The target was peptidase M15 from Bacteroidota.

Target sequence: MNMHLSTLQMLQQARTIAGIPFKINSGYRTKAHNAKVGGVKNSSHTRGYAIDIATTTATQPKIIAALRSAGFRRIGIYKSFVHADNDPSLPTPATWYY

Starting binder sequence: MSEIARTAIAAIEVNAGLLDELEMNPGSEETRRKHHAAMRAIRIAARILRAEGNEEGYRRVKETLQAEQGMDIDVELEAADD

Predicted starting complex, target first:
């Protein structure tokens, strides 16, 4: 199983809350794929806790609110996407900007 | 491939590690500064490629950034962030 069940349940709940489609840019990364794309060792994506969701200026606030309401406590905000994770090994809560 | 496109692709590769490092250390201003510098280099290269009419180079940079980091260069260029 590549993604934790709880993370998938939270993602599905976020989609329901937001009421708009989510375009997933990245989710689970294998260690091989992570190395290929320059990701760091022990990225939350290699542990199956993280999702990157494509956003626009118009959709981003609604998507962030839905992710928080669904229980994601770690949110990274970028211009064209949002990272969300619930990785218990990382500092929580956290919100960061590019 | 043009040197400008090659420079952008190198910056994309550096940026991947910086994004993951921000996930692990969200308060690192040094990492954030490096990320901004990498993105500035990518945006500048993309603008030059477009201005030169190098559609292949631009498309290569756009595809690489999207595939490796999930970022849309067209959205990044719309921001007045340089």
């Amino acid at each position: 199983m590549n993604m934790h069940l709880s993370t998938l349940q939270m993602l599905q709940q976020a989609r329901t809350i937001a009421g708009i489609p989510f375009k997933i840019n990245s989710g689970y990364r294998t260690k091989a794929h992570n190395a290929k794309v320059g990701g760091v060792k022990n990225s939350s994506h290699t542990r199956g806790y993280a999702i990157d969701i494509a956003t626009t200026t118009a959709t981003q606030p609604k998507i962030i609110a839905a992710l928080r309401s669904a229980g994601f406590r770690r949110i990274g905000i970028y211009k064209s996407f949002v990272h969300a994770d619930n990785d218990p090994s990382l500092p929580t809560p956290a919100t960061w900007y590019y | 491939m043009s040197e400008i496109a090659r420079t952008a692709i190198a910056a994309i590769e550096v940026n991947a590690g910086l994004l993951d490092e921000l996930e692990m250390n969200p308060g690192s201003e040094e990492t954030r500064r490096k990320h901004h510098a990498a993105m500035r280099a990518i945006r500048i290269a993309a603008r030059i490629l477009r201005a030169e009419g190098n559609e292949e180079g631009y498309r290569r940079v756009k595809e690489t950034l999207q595939a490796e980091q999930g970022m849309d260069i067209d959205v990044e260029l719309e921001a007045a962030d340089d």

All structures described here, and all gains, losses and neutral effects, are computational estimates rather than measurements.

## Candidate 1: Arg32 to Tyr

With Arg32 to Tyr, in its second helix, the binder was predicted to rank below the starting design. The edit exchanged a flexible, positively charged side chain for a neutral aromatic ring. Neither sequence could be placed reliably on the target, so no contact could account for the difference. The starting sequence remained the working design, meaning the best so far and the basis for the next edit.

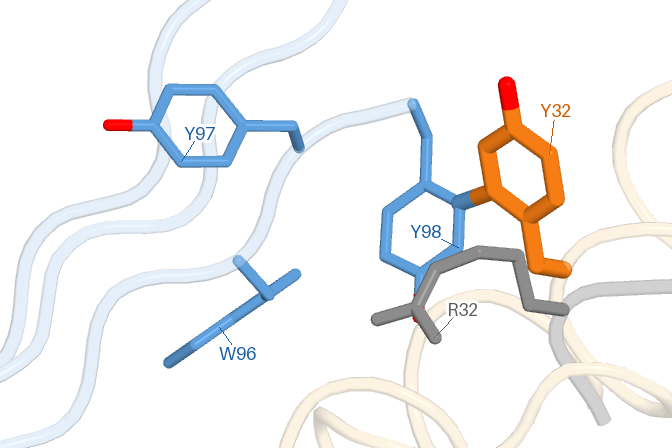
The Arg32 to Tyr edit near target Trp96, Tyr97 and Tyr98, with the old side chain in gray, the new one in orange and target residues in blue. The close-ups each come from a single predicted structure, whose polar contacts are dashed; some don't hold up in repeat predictions, and the text doesn't count them.

## Candidate 2: Leu22 to Trp

Leu22 to Trp, applied to the binder's first helix, yielded a looser predicted binder. Tryptophan offers more nonpolar surface than leucine but needs considerably more room. The binding mode was uncertain with either residue, leaving the cause unresolved, and Leu22 was retained.

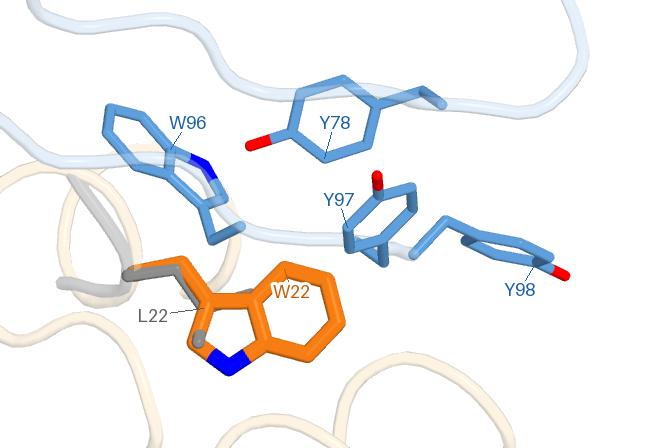
The Leu22 to Trp edit, shown with target Tyr78, Trp96, Tyr97 and Tyr98.

## Candidate 3: Arg32 to Glu and Asp81 to Val

Relative to the working design, the combination of Arg32 to Glu and Asp81 to Val was computed to be worse. One edit reversed a charge in the binder's second helix, and the other removed a negative charge from the end of its fourth. With no dependable model of either complex, and neither edit tested alone, the loss could not be assigned. Both were discarded.

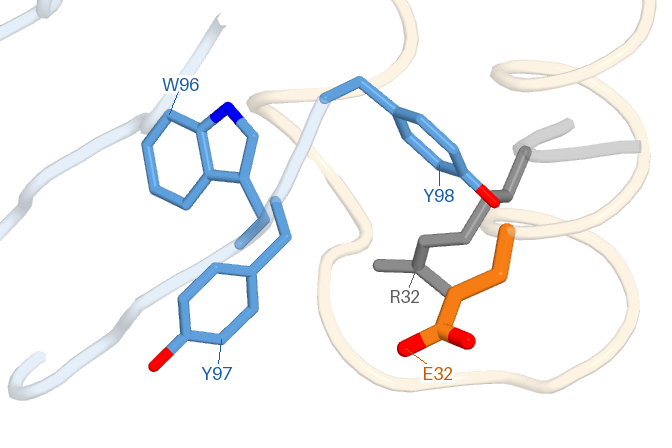
The Arg32 to Glu edit, shown with target Trp96, Tyr97 and Tyr98.

## Candidate 4: Asp20 to Gln and Glu23 to His

For the binder carrying Asp20 to Gln and Glu23 to His, predicted association with the target was disfavored relative to the working design. The edits removed two carboxylates about one turn apart on the first helix, making that face less acidic. The orientation on the target was unsettled before and after, so neither a contact nor a single edit could be blamed. Both acidic residues were kept.

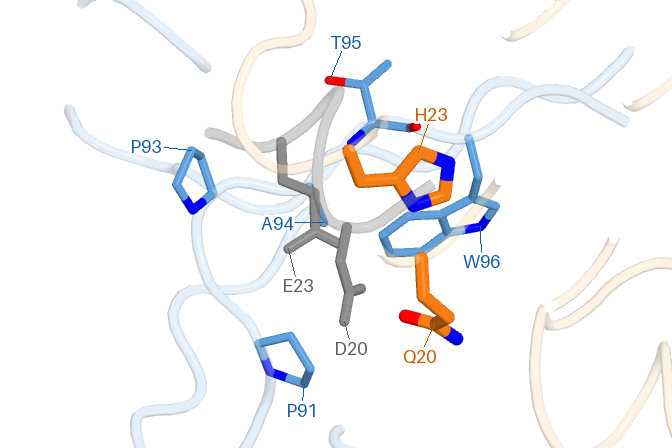
The Asp20 to Gln and Glu23 to His edits near target Pro91, Ala94 and Trp96, with the old binder superposed on the new pose.

## Candidate 5: His35 to Ala

Against the target, the His35 to Ala variant was predicted to perform better than the working design. The binder now adopted a well-defined position, with Ala35, in its second helix, resting against the target's C-terminal Tyr98. Alanine is small and favors helices, and removing the imidazole may have let this helix approach the tyrosine more closely. That remained an inference, because the contacts of His35 were unknown. This variant became the working design.

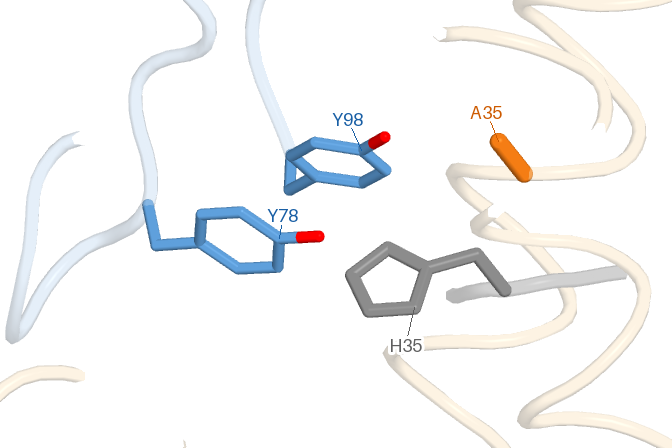
The His35 to Ala edit, shown with target Tyr78 and Tyr98.

## Candidate 6: His36 to Arg

The predicted effect of His36 to Arg was, in a word, unfavorable. In the working design, His36 of the binder's second helix formed a hydrogen bond to the backbone of target Tyr97 and lay against Tyr98. With arginine, the complex could no longer be modelled with confidence. A compact ring able to combine hydrogen bonding with aromatic contact probably suited this site better than a long, charged chain. His36 was retained.

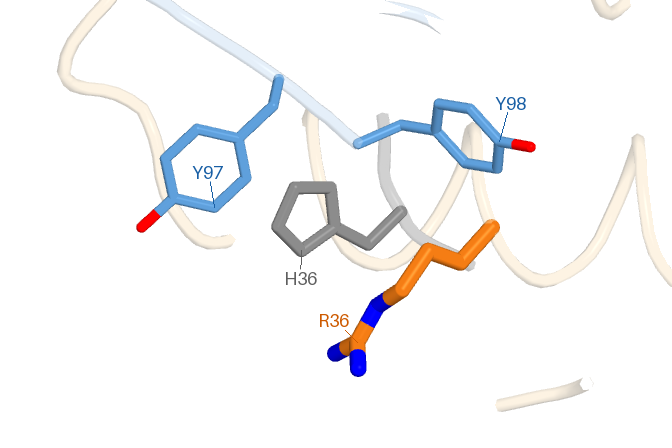
The His36 to Arg edit, shown with target Tyr97 and Tyr98.

## Candidate 7: Gln66 to Lys and Ala80 to Gly

With Gln66 to Lys and Ala80 to Gly, the binder was expected to rank below the working design. Gln66, in the binder's third helix, had been hydrogen bonded to the backbone of target Asn25, while Ala80, in the fourth, had touched target Lys79. The variant had no reliable placement. Lysine replaced a neutral amide with a charge, and glycine removed a methyl group and tends to destabilize helices. Either could have contributed, and neither edit was carried forward.

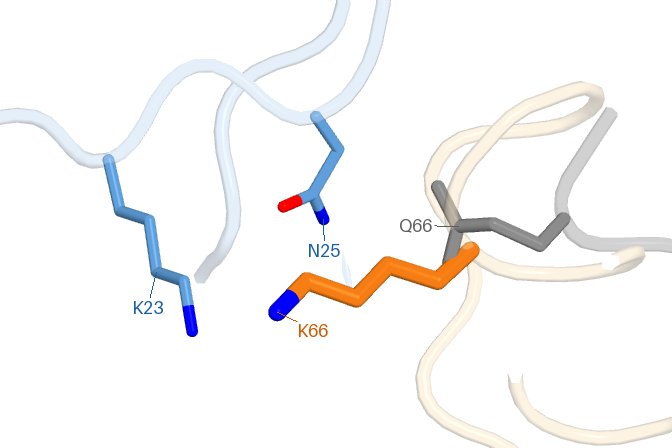
The Gln66 to Lys edit, shown with target Lys23 and Asn25.

## Candidate 8: Pro26 to Trp

Pro26 to Trp, applied to the loop between the binder's first two helices, yielded a far looser predicted binder. Pro26 had nestled against target Pro91, Ala94 and Trp96, whereas no convincing complex emerged with tryptophan. Proline restrains a loop and presents a small nonpolar ring, well suited to such a patch. Tryptophan probably gave up that restraint while adding more bulk than the site could accommodate. Pro26 was retained.

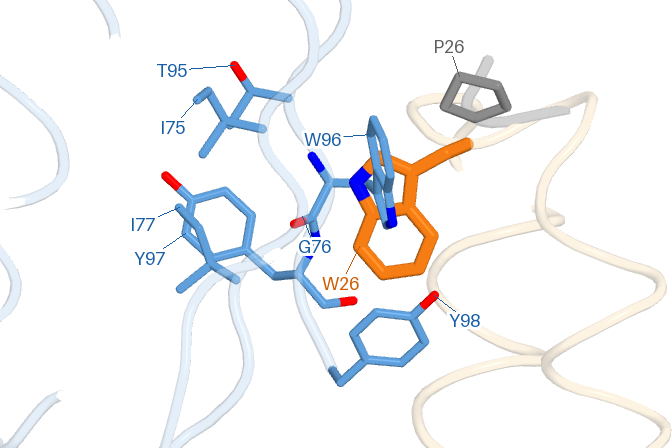
The Pro26 to Trp edit near target Ile75 to Ile77 and Thr95 to Tyr98, with the variant superposed on the earlier design's pose.

## Candidate 9: Asp20 to Glu

Compared with the working design, Asp20 to Glu was computed to be worse. Asp20, in the binder's first helix, had contacted target Val40 and formed a hydrogen bond to its backbone. With glutamate, the binding mode became uncertain. Because the charge was unchanged, the result suggested that side-chain length mattered, with the extra methylene perhaps displacing the carboxylate. Asp20 was kept.

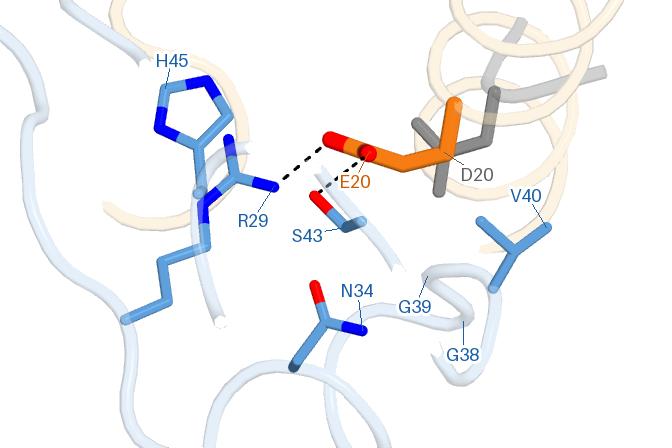
The Asp20 to Glu edit, shown with target Arg29, Asn34, Val40, Ser43 and His45.

## Candidate 10: Leu19 to Ala and Ala79 to Val

For the binder carrying Leu19 to Ala and Ala79 to Val, modelled association was disfavored relative to the working design. Leu19, in the binder's first helix, had lain against target Tyr98 and also engaged it through a backbone hydrogen bond. Ala79, in the fourth helix, had contacted target Lys79. The variant could not be positioned reliably. Loss of leucine's nonpolar surface and introduction of a branched, less helix-friendly valine were both plausible causes, and the paired edits could not distinguish them. Both were discarded.

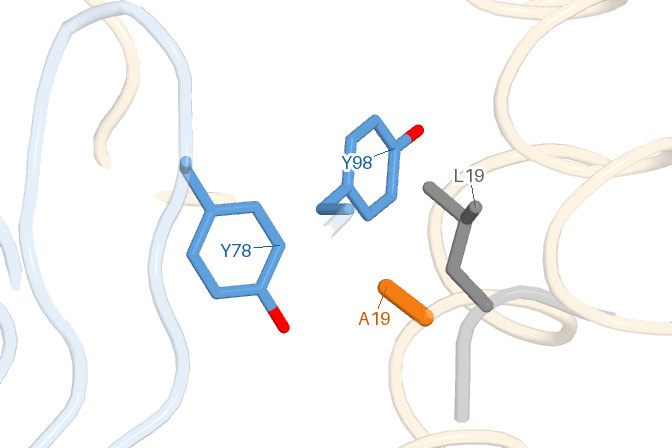
The Leu19 to Ala edit, shown with target Tyr78 and Tyr98.

## Candidate 11: Gln69 to Ser

Against the target, the Gln69 to Ser variant was predicted to perform far better than the working design. Gln69, at the end of the binder's third helix, had only grazed target Arg29, Asp52, Tyr78 and Phe81. Ser69 kept just a faint contact with Phe81, so its own interactions did not explain the gain.

The interface, however, shifted elsewhere. Binder Leu19 gained contact with target Tyr78, and binder Arg32 now lay along target Tyr98 and formed a hydrogen bond to the backbone of Tyr97. Target Tyr98 lost its backbone hydrogen bond with Leu19 and its packing with binder Leu22 and Ala35. Shortening a polar side chain that had found no firm partner may have allowed the binder to seat itself better. Ser69 joined Ala35 in the working design.

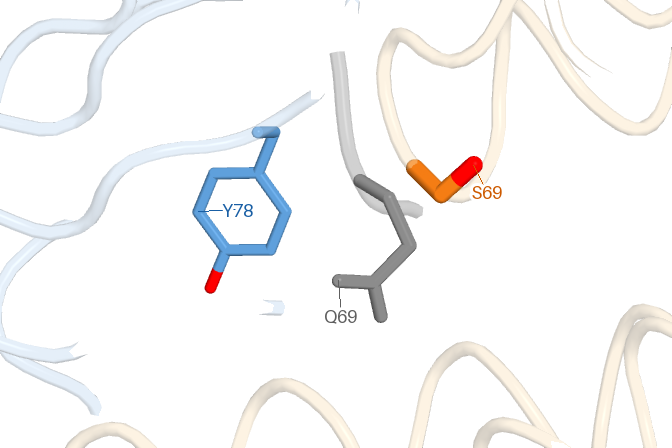
The Gln69 to Ser edit, shown with target Tyr78.

## Candidate 12: Gln66 to Phe

The predicted effect of Gln66 to Phe was, in a word, neutral. In the current working design, Gln66 of the binder's third helix merely skimmed target Asn25 and Ser26. Phenylalanine made firmer contact with Asn25, but a nonpolar ring against a polar amide apparently offered little net benefit. The edit was not adopted at this step.

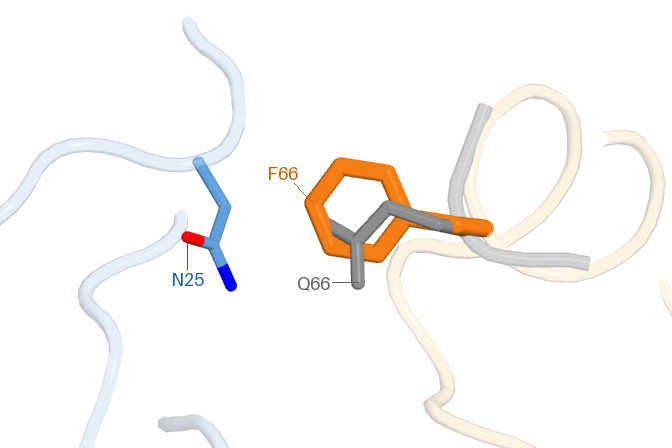
The Gln66 to Phe edit, shown with target Asn25.

## Candidate 13: Gln66 to Phe and Gly70 to His

With Gln66 to Phe and Gly70 to His, the binder was predicted to rank above the working design. Phe66 again rested on target Asn25. Gly70, in the loop after the binder's third helix, had made only glancing contact with target Asn25, Ser80 and Phe81. His70 reached Asn25, Asp52 and Phe81 and formed a hydrogen bond to Asp52. Elsewhere, binder Val75 gained contact with target Lys79.

Because Phe66 alone had been neutral, the comparison pointed to His70, although it was tested only alongside Phe66. An imidazole can sit against an aromatic ring while donating a hydrogen bond to a carboxylate, which plausibly suited this mixed site. Both edits entered the working design.

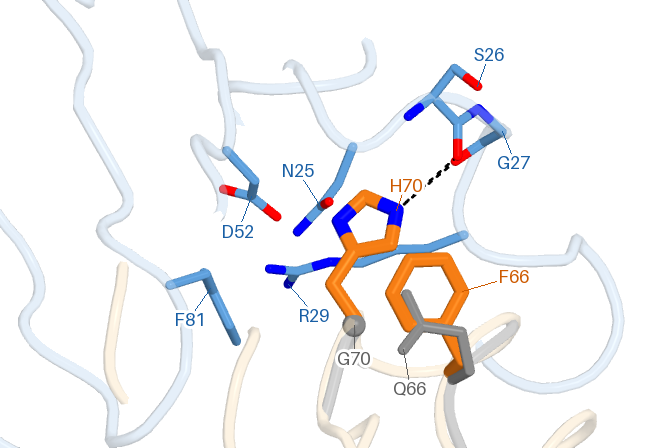
The Gln66 to Phe and Gly70 to His edits, shown with target Asn25, Ser26, Gly27, Arg29, Asp52 and Phe81.

## Candidate 14: Ala67 to Val

Ala67 to Val, applied to the binder's third helix, yielded a predicted binder about equivalent to the working design. Ala67 had only brushed target Arg29 and Thr30, and valine made no persistent contact with the target. The added nonpolar bulk apparently found no partner, and Ala67 was retained.

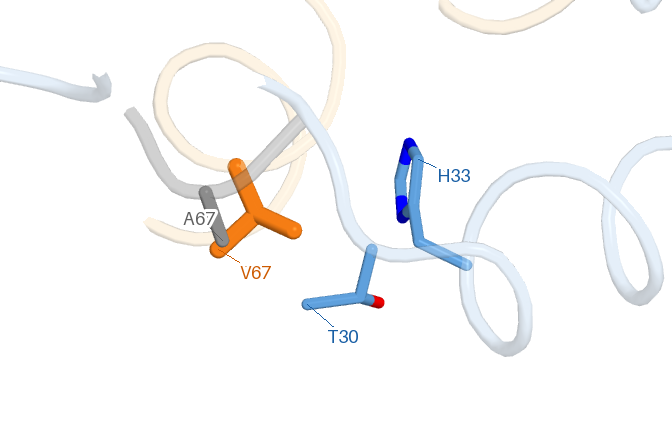
The Ala67 to Val edit, shown with target Thr30 and His33.

## Candidate 15: Thr64 to Leu

Relative to the working design, Thr64 to Leu was computed to be roughly equivalent. Neither residue at this position in the binder's third helix engaged the target consistently, which probably explained the tolerance. A separate contact between binder Glu23 and target Leu90 disappeared without evident cost. Thr64 was kept.

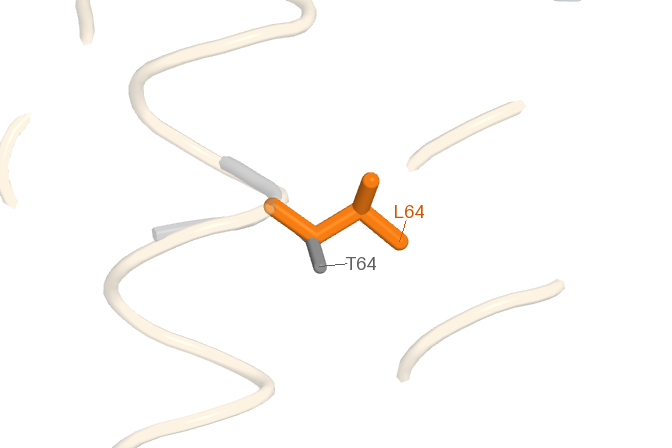
The Thr64 to Leu edit, with no target residue near enough to be drawn.

## Candidate 16: Asp72 to Asn

For the binder carrying Asp72 to Asn, predicted association was on par with the working design. Both residues, in the loop before the binder's fourth helix, made only marginal contact with target Ser80. The edit removed a charge while preserving shape, suggesting that this charge contributed little. It was not carried forward.

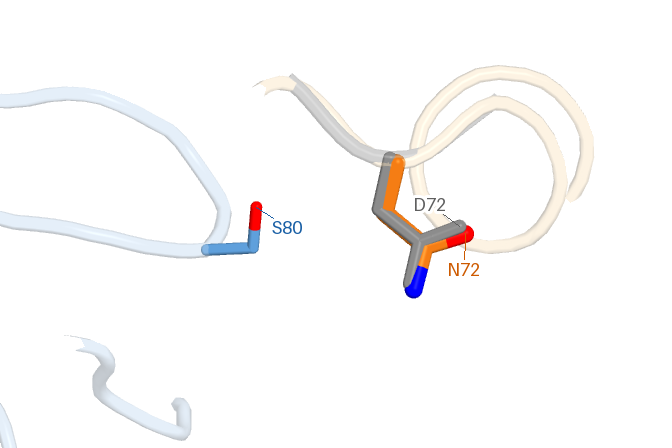
The Asp72 to Asn edit, shown with target Ser80.

## Final design and target preferences

The best design overall was candidate 13, which carried His35 to Ala, Gln66 to Phe, Gln69 to Ser and Gly70 to His. It was predicted to bind far better than the starting design, and its interface was modelled with confidence.

Final binder sequence: MSEIARTAIAAIEVNAGLLDELEMNPGSEETRRKAHAAMRAIRIAARILRAEGNEEGYRRVKETLFAESHMDIDVELEAADD

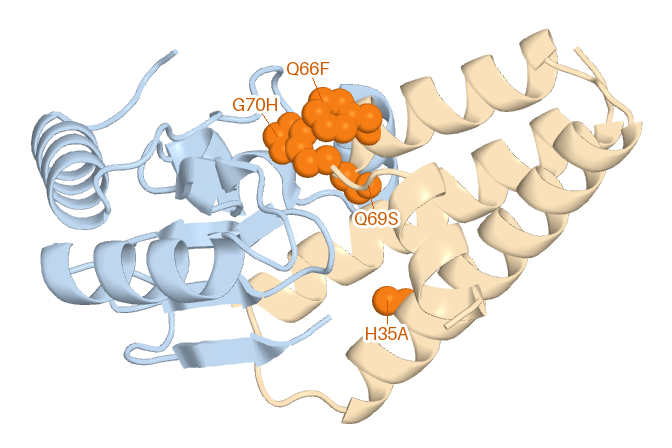
The whole final complex, with the target in pale blue, the binder in pale orange and side chains that differ from the start as orange spheres.

The predictions favored a binder that enclosed the target's Tyr98 with nonpolar surface and hydrogen bonds. Binder Leu19, Arg32, His36, Met39 and Met71 lay against it, with Leu19 and Met71 also reaching target Tyr78. Binder Asn15, His36 and the backbone of Ala35 supplied hydrogen bonds to Tyr98, while Arg32 bonded to the backbone of Tyr97. Nearby, binder Leu22 and Pro26 covered target Trp96.

Polar parts of the target were matched by polar side chains. Binder His70 bonded to target Asp52 beside Phe81, and binder Asp20 formed a salt bridge with target Arg29 and a hydrogen bond to His33. Binder Glu23 and Glu68 bonded to target Ser44 and His33, respectively, although Glu23 also lay close to the like charge of target Asp85. At target Lys79, binder Glu76 formed a salt bridge, flanked by Val75 and Ala79. Several of these residues were never edited, so their roles rested on the model alone.

Overall, the predictions favored small side chains at binder positions 35 and 69, histidine at 36 and 70, a short acid at 20, leucine at 22, proline at 26 and arginine at 32. They disfavored tryptophan at 22 and especially at 26, tyrosine at 32, arginine at 36 and glutamate at 20. Added nonpolar bulk at 64, 66 or 67, or removal of the charge at 72, brought no predicted benefit alone.